# Side-chain swaps in a nanobody against a thioesterase

A proline near the N-terminus of the target, a thioesterase, sits among four side chains of the nanobody we start from.

Target sequence: MTIDISNPSDPSEWTVSTDITVNWGDMDALGHVNHSVFATWMETARMMYFTKVGMMEIYENSNIGPILARIEVDYKFPIVYPDVVKVRTSVSRIGNSSFDMAYQISSLAKEGEVAAVGKVVGVLVDYDTGKPIPIPDELRNSIIEFEGGNISD

Starting nanobody: EVQLLESGGGEVQPGGSLRLSCAASGFTFSDDYMSWYRQAPGKQREWVSTIEDDGSKYYAESVKGRFTISRDNAKNTLYLQMSSLRAEDTAVYYCARAHFGKIGNRIFIGNKVWGQGTLVTVKP

Folding the sequences together gives this model.
């Protein structure tokens, strides 16, 4: 059974995309990029998303911000230096205090073949109390607008 | 005002070829992702192909190897070269603008804007 991670083939379905150069030092002793580096690439795209929708401004002003509850990655083929990866993300679901983000990582050296797909579950927390809080309407509406209404509950 | 105008549709025999064009205005064409979609009667609109601002090309599995997307940024025109056409390719083909800005290597996708479509009919 395949885990159901959203992976649209149309790159215009993703609201954030960034190109990341693969460094020689990203490879481990087995001769390909270590699996943990993919999570760092996902983080880069996620921070772009959070900045765009105003999440980081809220954090700086109120100590309310995101924390990861879960990360899932399905690796399809190894990435090797030299390469450039395109890392794409979108919010695919918004709950009361949580949200899902889908990810696609493709290899330019392999002509855009998808090397990995991923999912992150994020939770909005008040860092003063350590407890989840409902996503403020302003932030929720910013995400919904950015996604063009294509979000499931 | 963003405007997209498709042309080049028509009737063609199975195995034949057509070249679709989409003339674009009202935005910075070279910065945006451009796409082709199609809609057969009674069916939902389906994605066909996308070309990014950097020239990277993506295709639905049903058209890989038969269709080629391209763009001419000097003429603000998107193309779809269709070959080896089949009856299931019969549809109204739509041009869509899917990306409207970036800052450095950061790409932020906005809402899609659609053209009016051009009919392609593949007949025996």
């Amino acid at each position: 059974m395949t885990i159901d991670i959203s992976n649209p083939s149309d790159p215009s379905e993703w609201t954030v995309s960034t190109d990341i150069t693969v460094n020689w030092g990203d490879m481990d002793a087995l001769g390909h990029v270590n699996h943990s580096v993919f999570a760092t690439w996902m983080e880069t795209a996620r921070m772009m998303y959070f900045t765009k929708v105003g999440m980081m401004e809220i954090y700086e002003n109120s100590n309310i911000g995101p924390i990861l509850a879960r990360i899932e990655v399905d690796y399809k083929f190894p990435i090797v230096y030299p390469d450039v990866v395109k890392v794409r993300t979108s919010v695919s679901r918004i709950g009361n205090s949580s949200f899902d983000m889908a990810y696609q990582i493709s290899s330019l050296a392999k002509e855009g073949e998808v090397a990995a797909v991923g999912k992150v579950v994020g939770v909005l927390v008040d860092y003063d109390t350590g407890k989840p809080i409902p996503i403020p309407d302003e932030l929720r509406n910013s995400i919904i607008e950015f996604e063009g209404g294509n979000i499931s509950d | 005002e963003v405007q997209l105008l498709e042309s080049g549709g028509g009737e063609v025999q199975p195995g034949g070829s057509l070249r679709l064009s989409c003339a674009a205005s009202g935005f910075t064409f070279s910065d945006d992702y451009m796409s082709w979609y199609r809609q057969a009667p009674g069916k939902q609109r389906e994605w066909v192909s996308t070309i990014e601002d950097d020239g990277s090309k993506y295709y639905a599995e049903s058209v890989k190897g038969r269709f080629t997307i391209s763009r001419d940024n000097a003429k603000n025109t998107l193309y779809l070269q269709m070959s080896s056409l089949r009856a299931e390719d019969t549809a109204v083909y739509y041009c869509a603008r899917a990306h409207f800005g970036k800052i450095g290597n950061r790409i932020f996708i906005g809402n899609k804007v659609w053209g009016q479509g051009t009919l392609v009919t593949v007949k025996p």

That proline, target Pro11, meets binder Tyr33, Thr50, Glu52 and Tyr58. Nearby, the binder's CDR3 loop runs along the target strand from Thr15 to Asp19. Numbering is sequential along each chain and follows no antibody scheme.

Every structure and effect on binding here is a computed estimate, not a measurement. Each mutant is compared with the parent sequence, the best design up to that point.

## Serine 56 to arginine

Binder Ser56, in CDR2, only grazes target Lys86 and Leu108. With arginine here, predicted affinity falls, so serine stays. The mutant has no reliable placement on the target, leaving no contacts to explain the loss, though repulsion from target Lys86 is plausible.

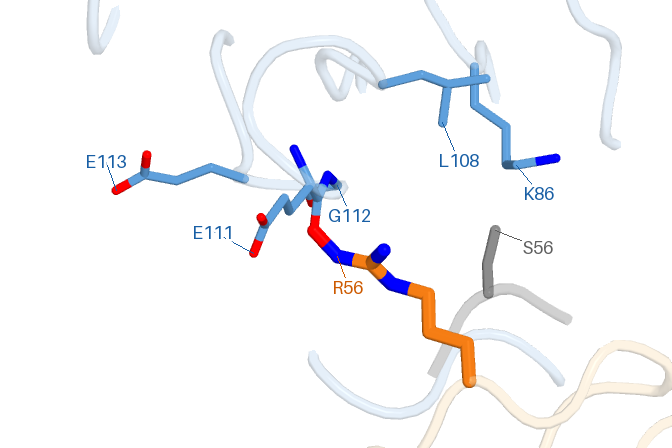
Serine 56 (gray) to arginine (orange), with target residues including Lys86 and Leu108 in blue. Dashes in these pictures mark polar contacts in a single prediction; the text goes by what most predictions agree on, which may be fewer bonds.

## Isoleucine 107 to arginine

Binder Ile107, in CDR3, shares a backbone hydrogen bond with target Ser17. Modelled affinity improves greatly with this swap, and the mutant becomes the parent sequence. Arginine keeps that bond, rests against Ser17 and forms a salt bridge with target Asp19. Binder Asn105 gains a backbone pairing with Asp19, and binder Lys112 a hydrogen bond to target Ser12. These gains apparently outweigh the proximity of positive target Lys86.

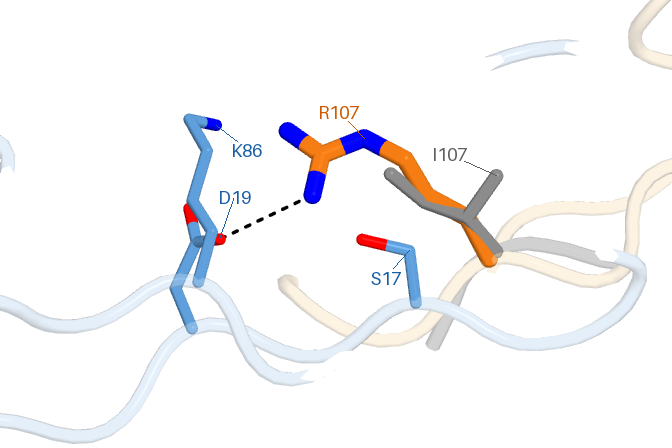
Isoleucine 107 to arginine, with target Ser17, Asp19 and Lys86.

## Arginine 107 to histidine

Binder Arg107 now engages both target Ser17 and Asp19. With histidine, predicted binding suffers, and arginine is kept. The backbone bond to Ser17 survives, but the salt bridge and binder Asn105's backbone pairing disappear. Histidine, shorter and mostly neutral, is probably a poor partner for the aspartate.

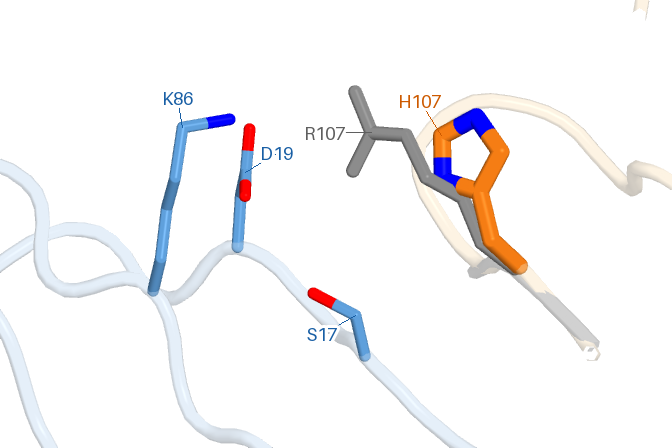
Arginine 107 to histidine, with target Ser17, Asp19 and Lys86.

## Isoleucine 109 to glutamine

Binder Ile109, in CDR3, lies against target Ser12, Trp14, Thr15 and Val16, pairing backbones with Thr15. The prediction places glutamine below the parent sequence, which stands. Glutamine keeps the pairing, hydrogen-bonds to Ser12's backbone and touches target Glu13, but leaves Val16. Neighbouring contacts also rearrange. A polar amide seems not to compensate for lost nonpolar packing.

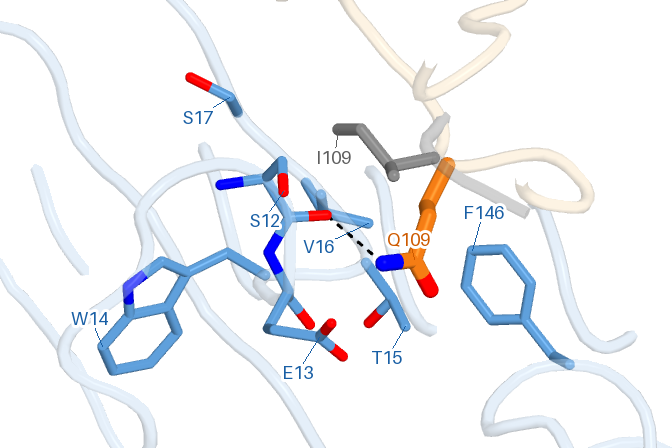
Isoleucine 109 to glutamine, with target Ser12 through Ser17 and Phe146.

## Arginine 106 to tyrosine

Binder Arg106, in CDR3, leans on target Met48. Relative to the parent sequence, tyrosine leaves the modelled interaction about as strong, and arginine stays. The ring reaches target Thr18 and Thr44 as well as Met48, while binder Asn105 loses its hydrogen bonds to the backbone of target Asp19. Gain and loss may cancel.

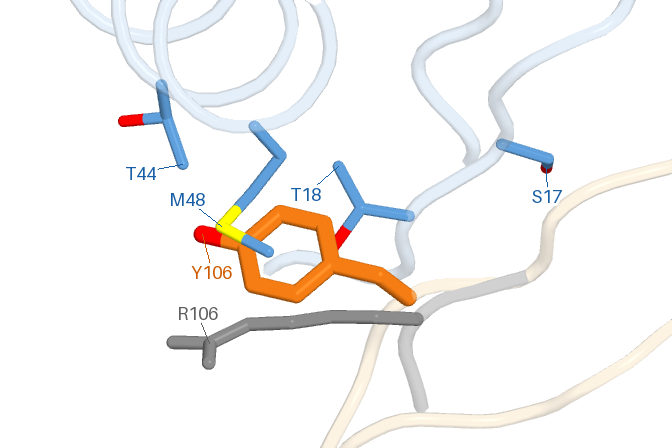
Arginine 106 to tyrosine, with target Thr18, Thr44 and Met48.

## Arginine 107 to aspartate

Binder Arg107 offers a positive charge to target Asp19. The aspartate mutant is expected to bind far more weakly than the parent sequence and is set aside. Aspartate loses both target Ser17 and Asp19, merely brushing target Lys52, and binder Phe108 leaves target Met48. Charge repulsion may be displacing the loop.

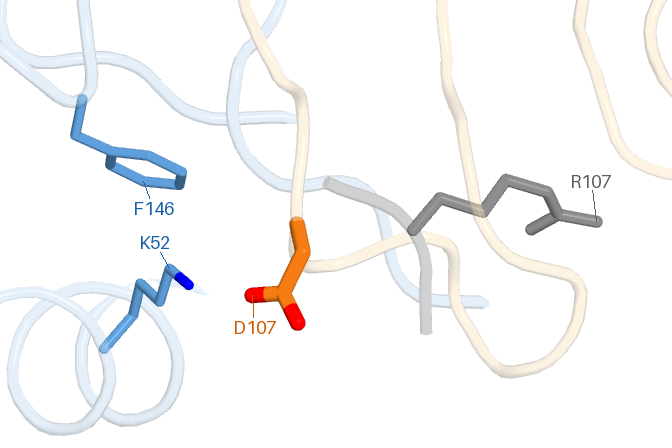
Arginine 107 to aspartate, the old binder overlaid on the new pose, with target Lys52 and Phe146.

## Arginine 107 to glutamate

Binder Arg107 lies along target Ser17 while reaching Asp19. With glutamate in its place, predicted affinity drops sharply, so arginine remains. Glutamate preserves the Ser17 contacts, but the salt bridge goes, as do binder Asn105's bonds to Asp19. Holding Ser17 appears insufficient when two acids face each other.

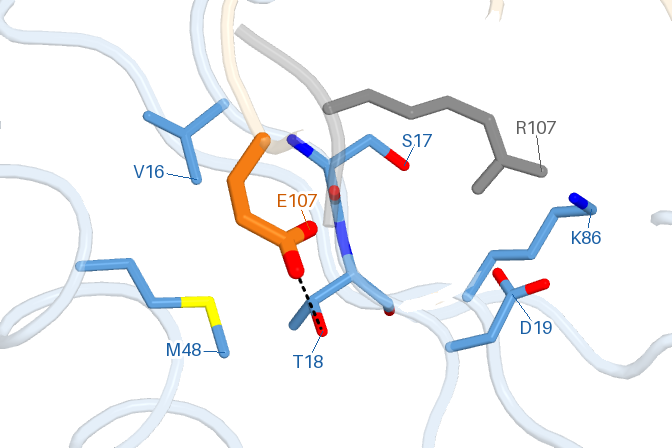
Arginine 107 to glutamate, with target Val16 through Asp19, Met48 and Lys86.

## Aspartate 54 to lysine

Binder Asp54, in CDR2, forms a salt bridge with target Lys86 but also sits near negative target Asp19. Computed affinity worsens greatly with lysine, and the swap is dropped. No dependable arrangement of the complex emerges, so we can only guess that turning attraction to Lys86 into repulsion is responsible.

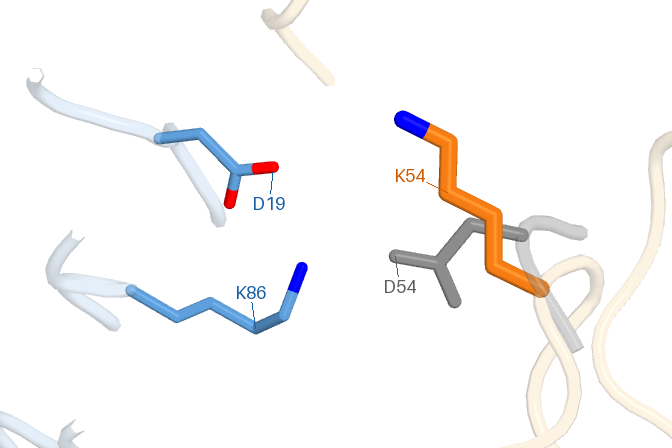
Aspartate 54 to lysine, with target Asp19 and Lys86.

## Glutamate 52 to valine

Binder Glu52, in CDR2, touches target Pro11 and makes salt bridges with target Lys86 and Arg88. With valine, predicted binding suffers badly, and glutamate stays. Valine still touches Pro11 but can form neither bridge, suggesting that charge is this position's main contribution.

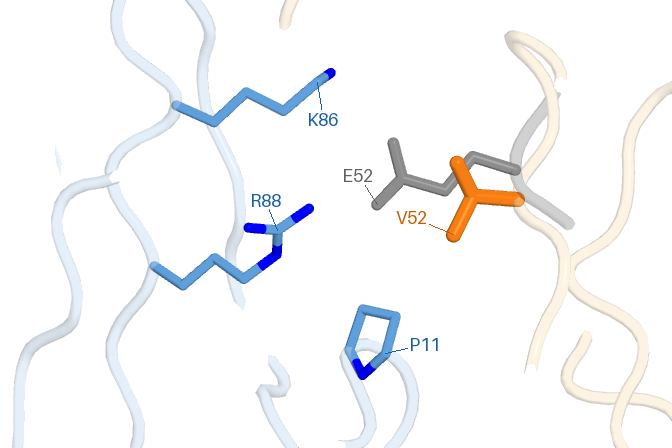
Glutamate 52 to valine, with target Pro11, Lys86 and Arg88.

## Aspartate 54 to threonine

This swap neutralizes binder Asp54, beside target Lys86 and Asp19. The prediction puts the mutant far below the parent sequence, which is retained. Threonine finds no lasting target contact. Two further salt bridges vanish, binder Glu52 to Lys86 and binder Arg107 to Asp19. The aspartate therefore seems to support a network of charges, which would also fit the lysine result.

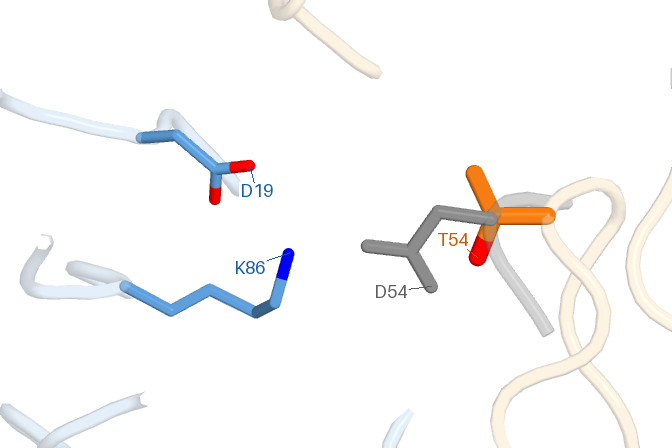
Aspartate 54 to threonine, with target Asp19 and Lys86.

## Phenylalanine 108 to proline

Binder Phe108, in CDR3, nestles among target Val16, Met48, Lys52 and Phe146. Relative to the parent sequence, proline makes the modelled interaction much weaker and is not kept. The mutant cannot be placed with confidence, so the cause is uncertain. Proline removes the aromatic ring and may also distort the backbone running beside the target strand.

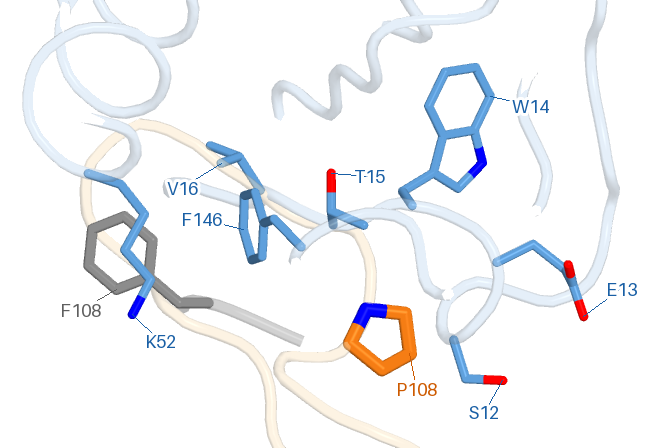
Phenylalanine 108 to proline, the mutant overlaid on the earlier pose, with target residues including Val16, Lys52 and Phe146.

## Isoleucine 109 to proline

Binder Ile109 combines side-chain packing with a backbone bond to target Thr15. The proline mutant is expected to bind far more weakly, so isoleucine stays. Proline touches only Thr15, without the bond, and contacts shift elsewhere too. Its lack of a backbone amide hydrogen probably interrupts the strand pairing that glutamine preserves.

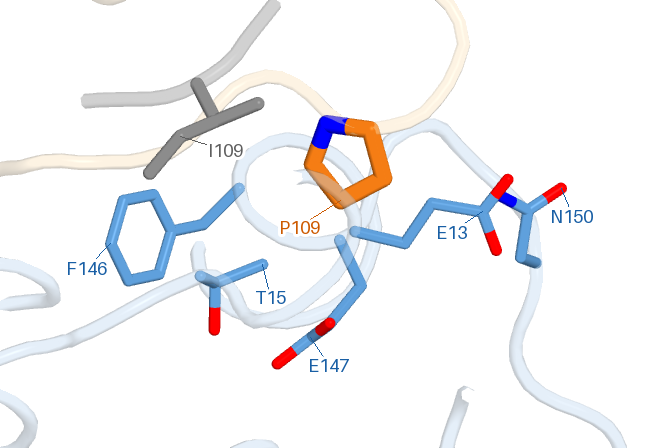
Isoleucine 109 to proline, the old binder overlaid on the new pose, with target residues including Glu13, Thr15 and Phe146.

## Arginine 107 to leucine

Here a nonpolar side chain replaces binder Arg107, the partner of target Ser17 and Asp19. With leucine, predicted affinity falls steeply, and the parent sequence is unchanged. Leucine keeps only the backbone bond to Ser17, and binder Asn105 loses its bonds to Asp19. As with isoleucine, nonpolar bulk seems no substitute for positive charge.

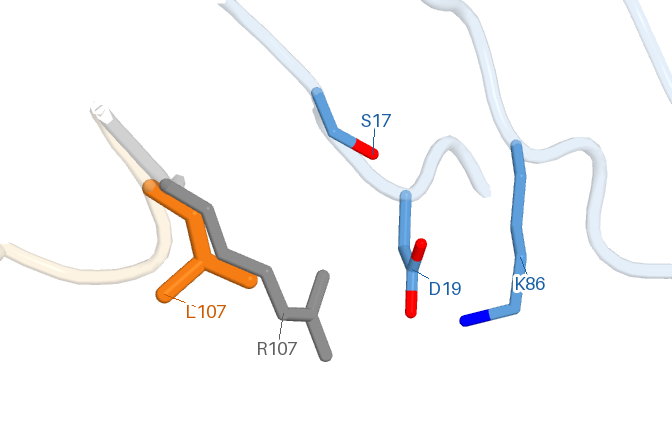
Arginine 107 to leucine, with target Ser17, Asp19 and Lys86.

## Glycine 101 to glutamate

Binder Gly101, in CDR3, has no consistent contact with the target. Modelled affinity improves with glutamate, which joins Arg107 in the parent sequence. The new side chain forms a salt bridge with target Lys52. Binder Lys112 also gains one with target Asp10, while binder Glu52 slips off target Pro11. The added charge pairing is the likely benefit.

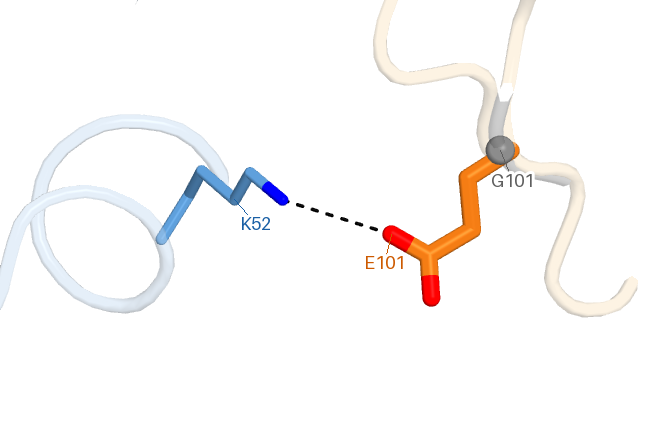
Glycine 101 to glutamate, with target Lys52.

## Asparagine 105 to histidine

Binder Asn105, in CDR3, rests against target Asp19 and pairs with its backbone. Predicted binding is essentially unaffected by histidine, so asparagine stays. Histidine makes the same contacts, although binder Ile109 loses touch with target Ser12. This position probably works mainly through its backbone.

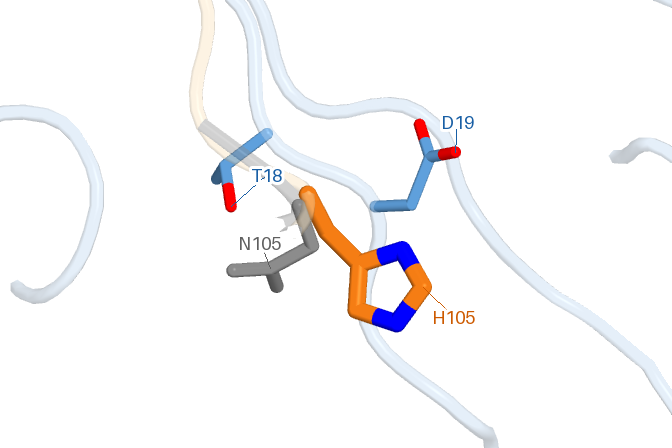
Asparagine 105 to histidine, with target Thr18 and Asp19.

## Arginine 106 to threonine

Binder Arg106 touches target Met48 without forming any salt bridge to the target. The prediction places threonine far above the parent sequence, and the swap is carried forward. Threonine keeps Met48 and adds a hydrogen bond to target Thr18. Binder Glu52 settles against target Lys86, while binder Ile109 leaves target Ser12. Unlike tyrosine, this small side chain engages Thr18 without costing binder Asn105 its backbone pairing, which may explain the difference.

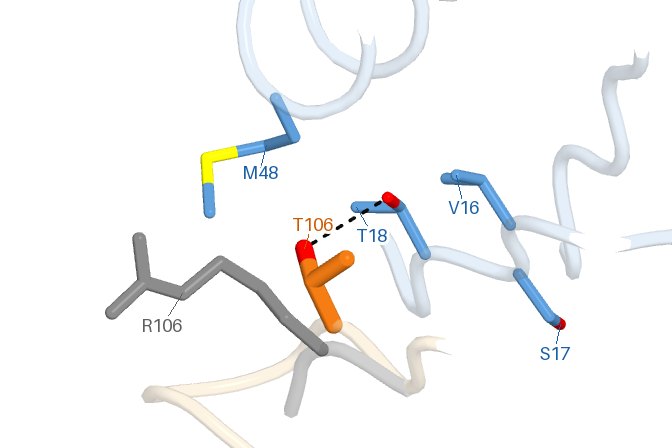
Arginine 106 to threonine, with target Val16, Ser17, Thr18 and Met48.

## The resulting design

The best design overall: EVQLLESGGGEVQPGGSLRLSCAASGFTFSDDYMSWYRQAPGKQREWVSTIEDDGSKYYAESVKGRFTISRDNAKNTLYLQMSSLRAEDTAVYYCARAHFEKIGNTRFIGNKVWGQGTLVTVKP

It carries three swaps, glycine 101 to glutamate, arginine 106 to threonine and isoleucine 107 to arginine. It is predicted to bind far better than the starting nanobody, through a confidently modelled interface.

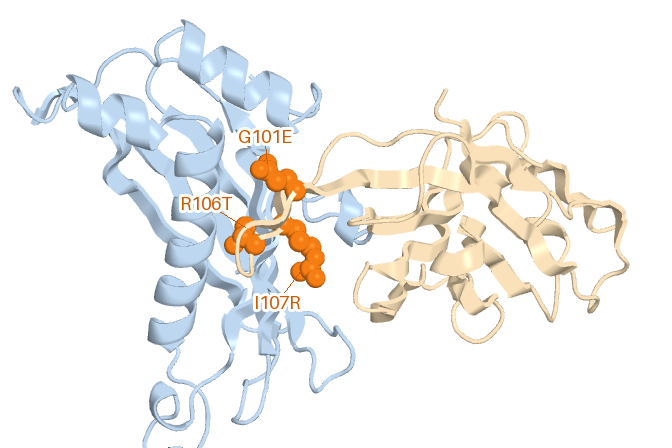
The whole final complex, with the target pale blue, the binder pale orange and the side chains that differ from the start as orange spheres.

## What this target wants from a binder

The predictions favor a CDR3 whose positions 105, 107 and 109 pair backbones with target Asp19, Ser17 and Thr15. Along that stretch, they favor a small hydrogen-bonding threonine at 106 for target Thr18, arginine at 107 for Asp19, phenylalanine at 108 for the patch around target Val16, Met48 and Phe146, and nonpolar isoleucine at 109. Position 105 accepts asparagine or histidine.

Around this core, they favor acids at binder positions 52, 54 and 101, facing the target's basic Lys86, Arg88 and Lys52. Binder Tyr33, Tyr37, Trp47, Thr50 and Tyr58 cover the region around target Asp10 and Pro11, though no swap tests them.

The changes to avoid, on these predictions, are proline at binder position 108 or 109, glutamine at 109, loss of the acid at 52 or 54, arginine at 56, and neutral or acidic side chains at 107.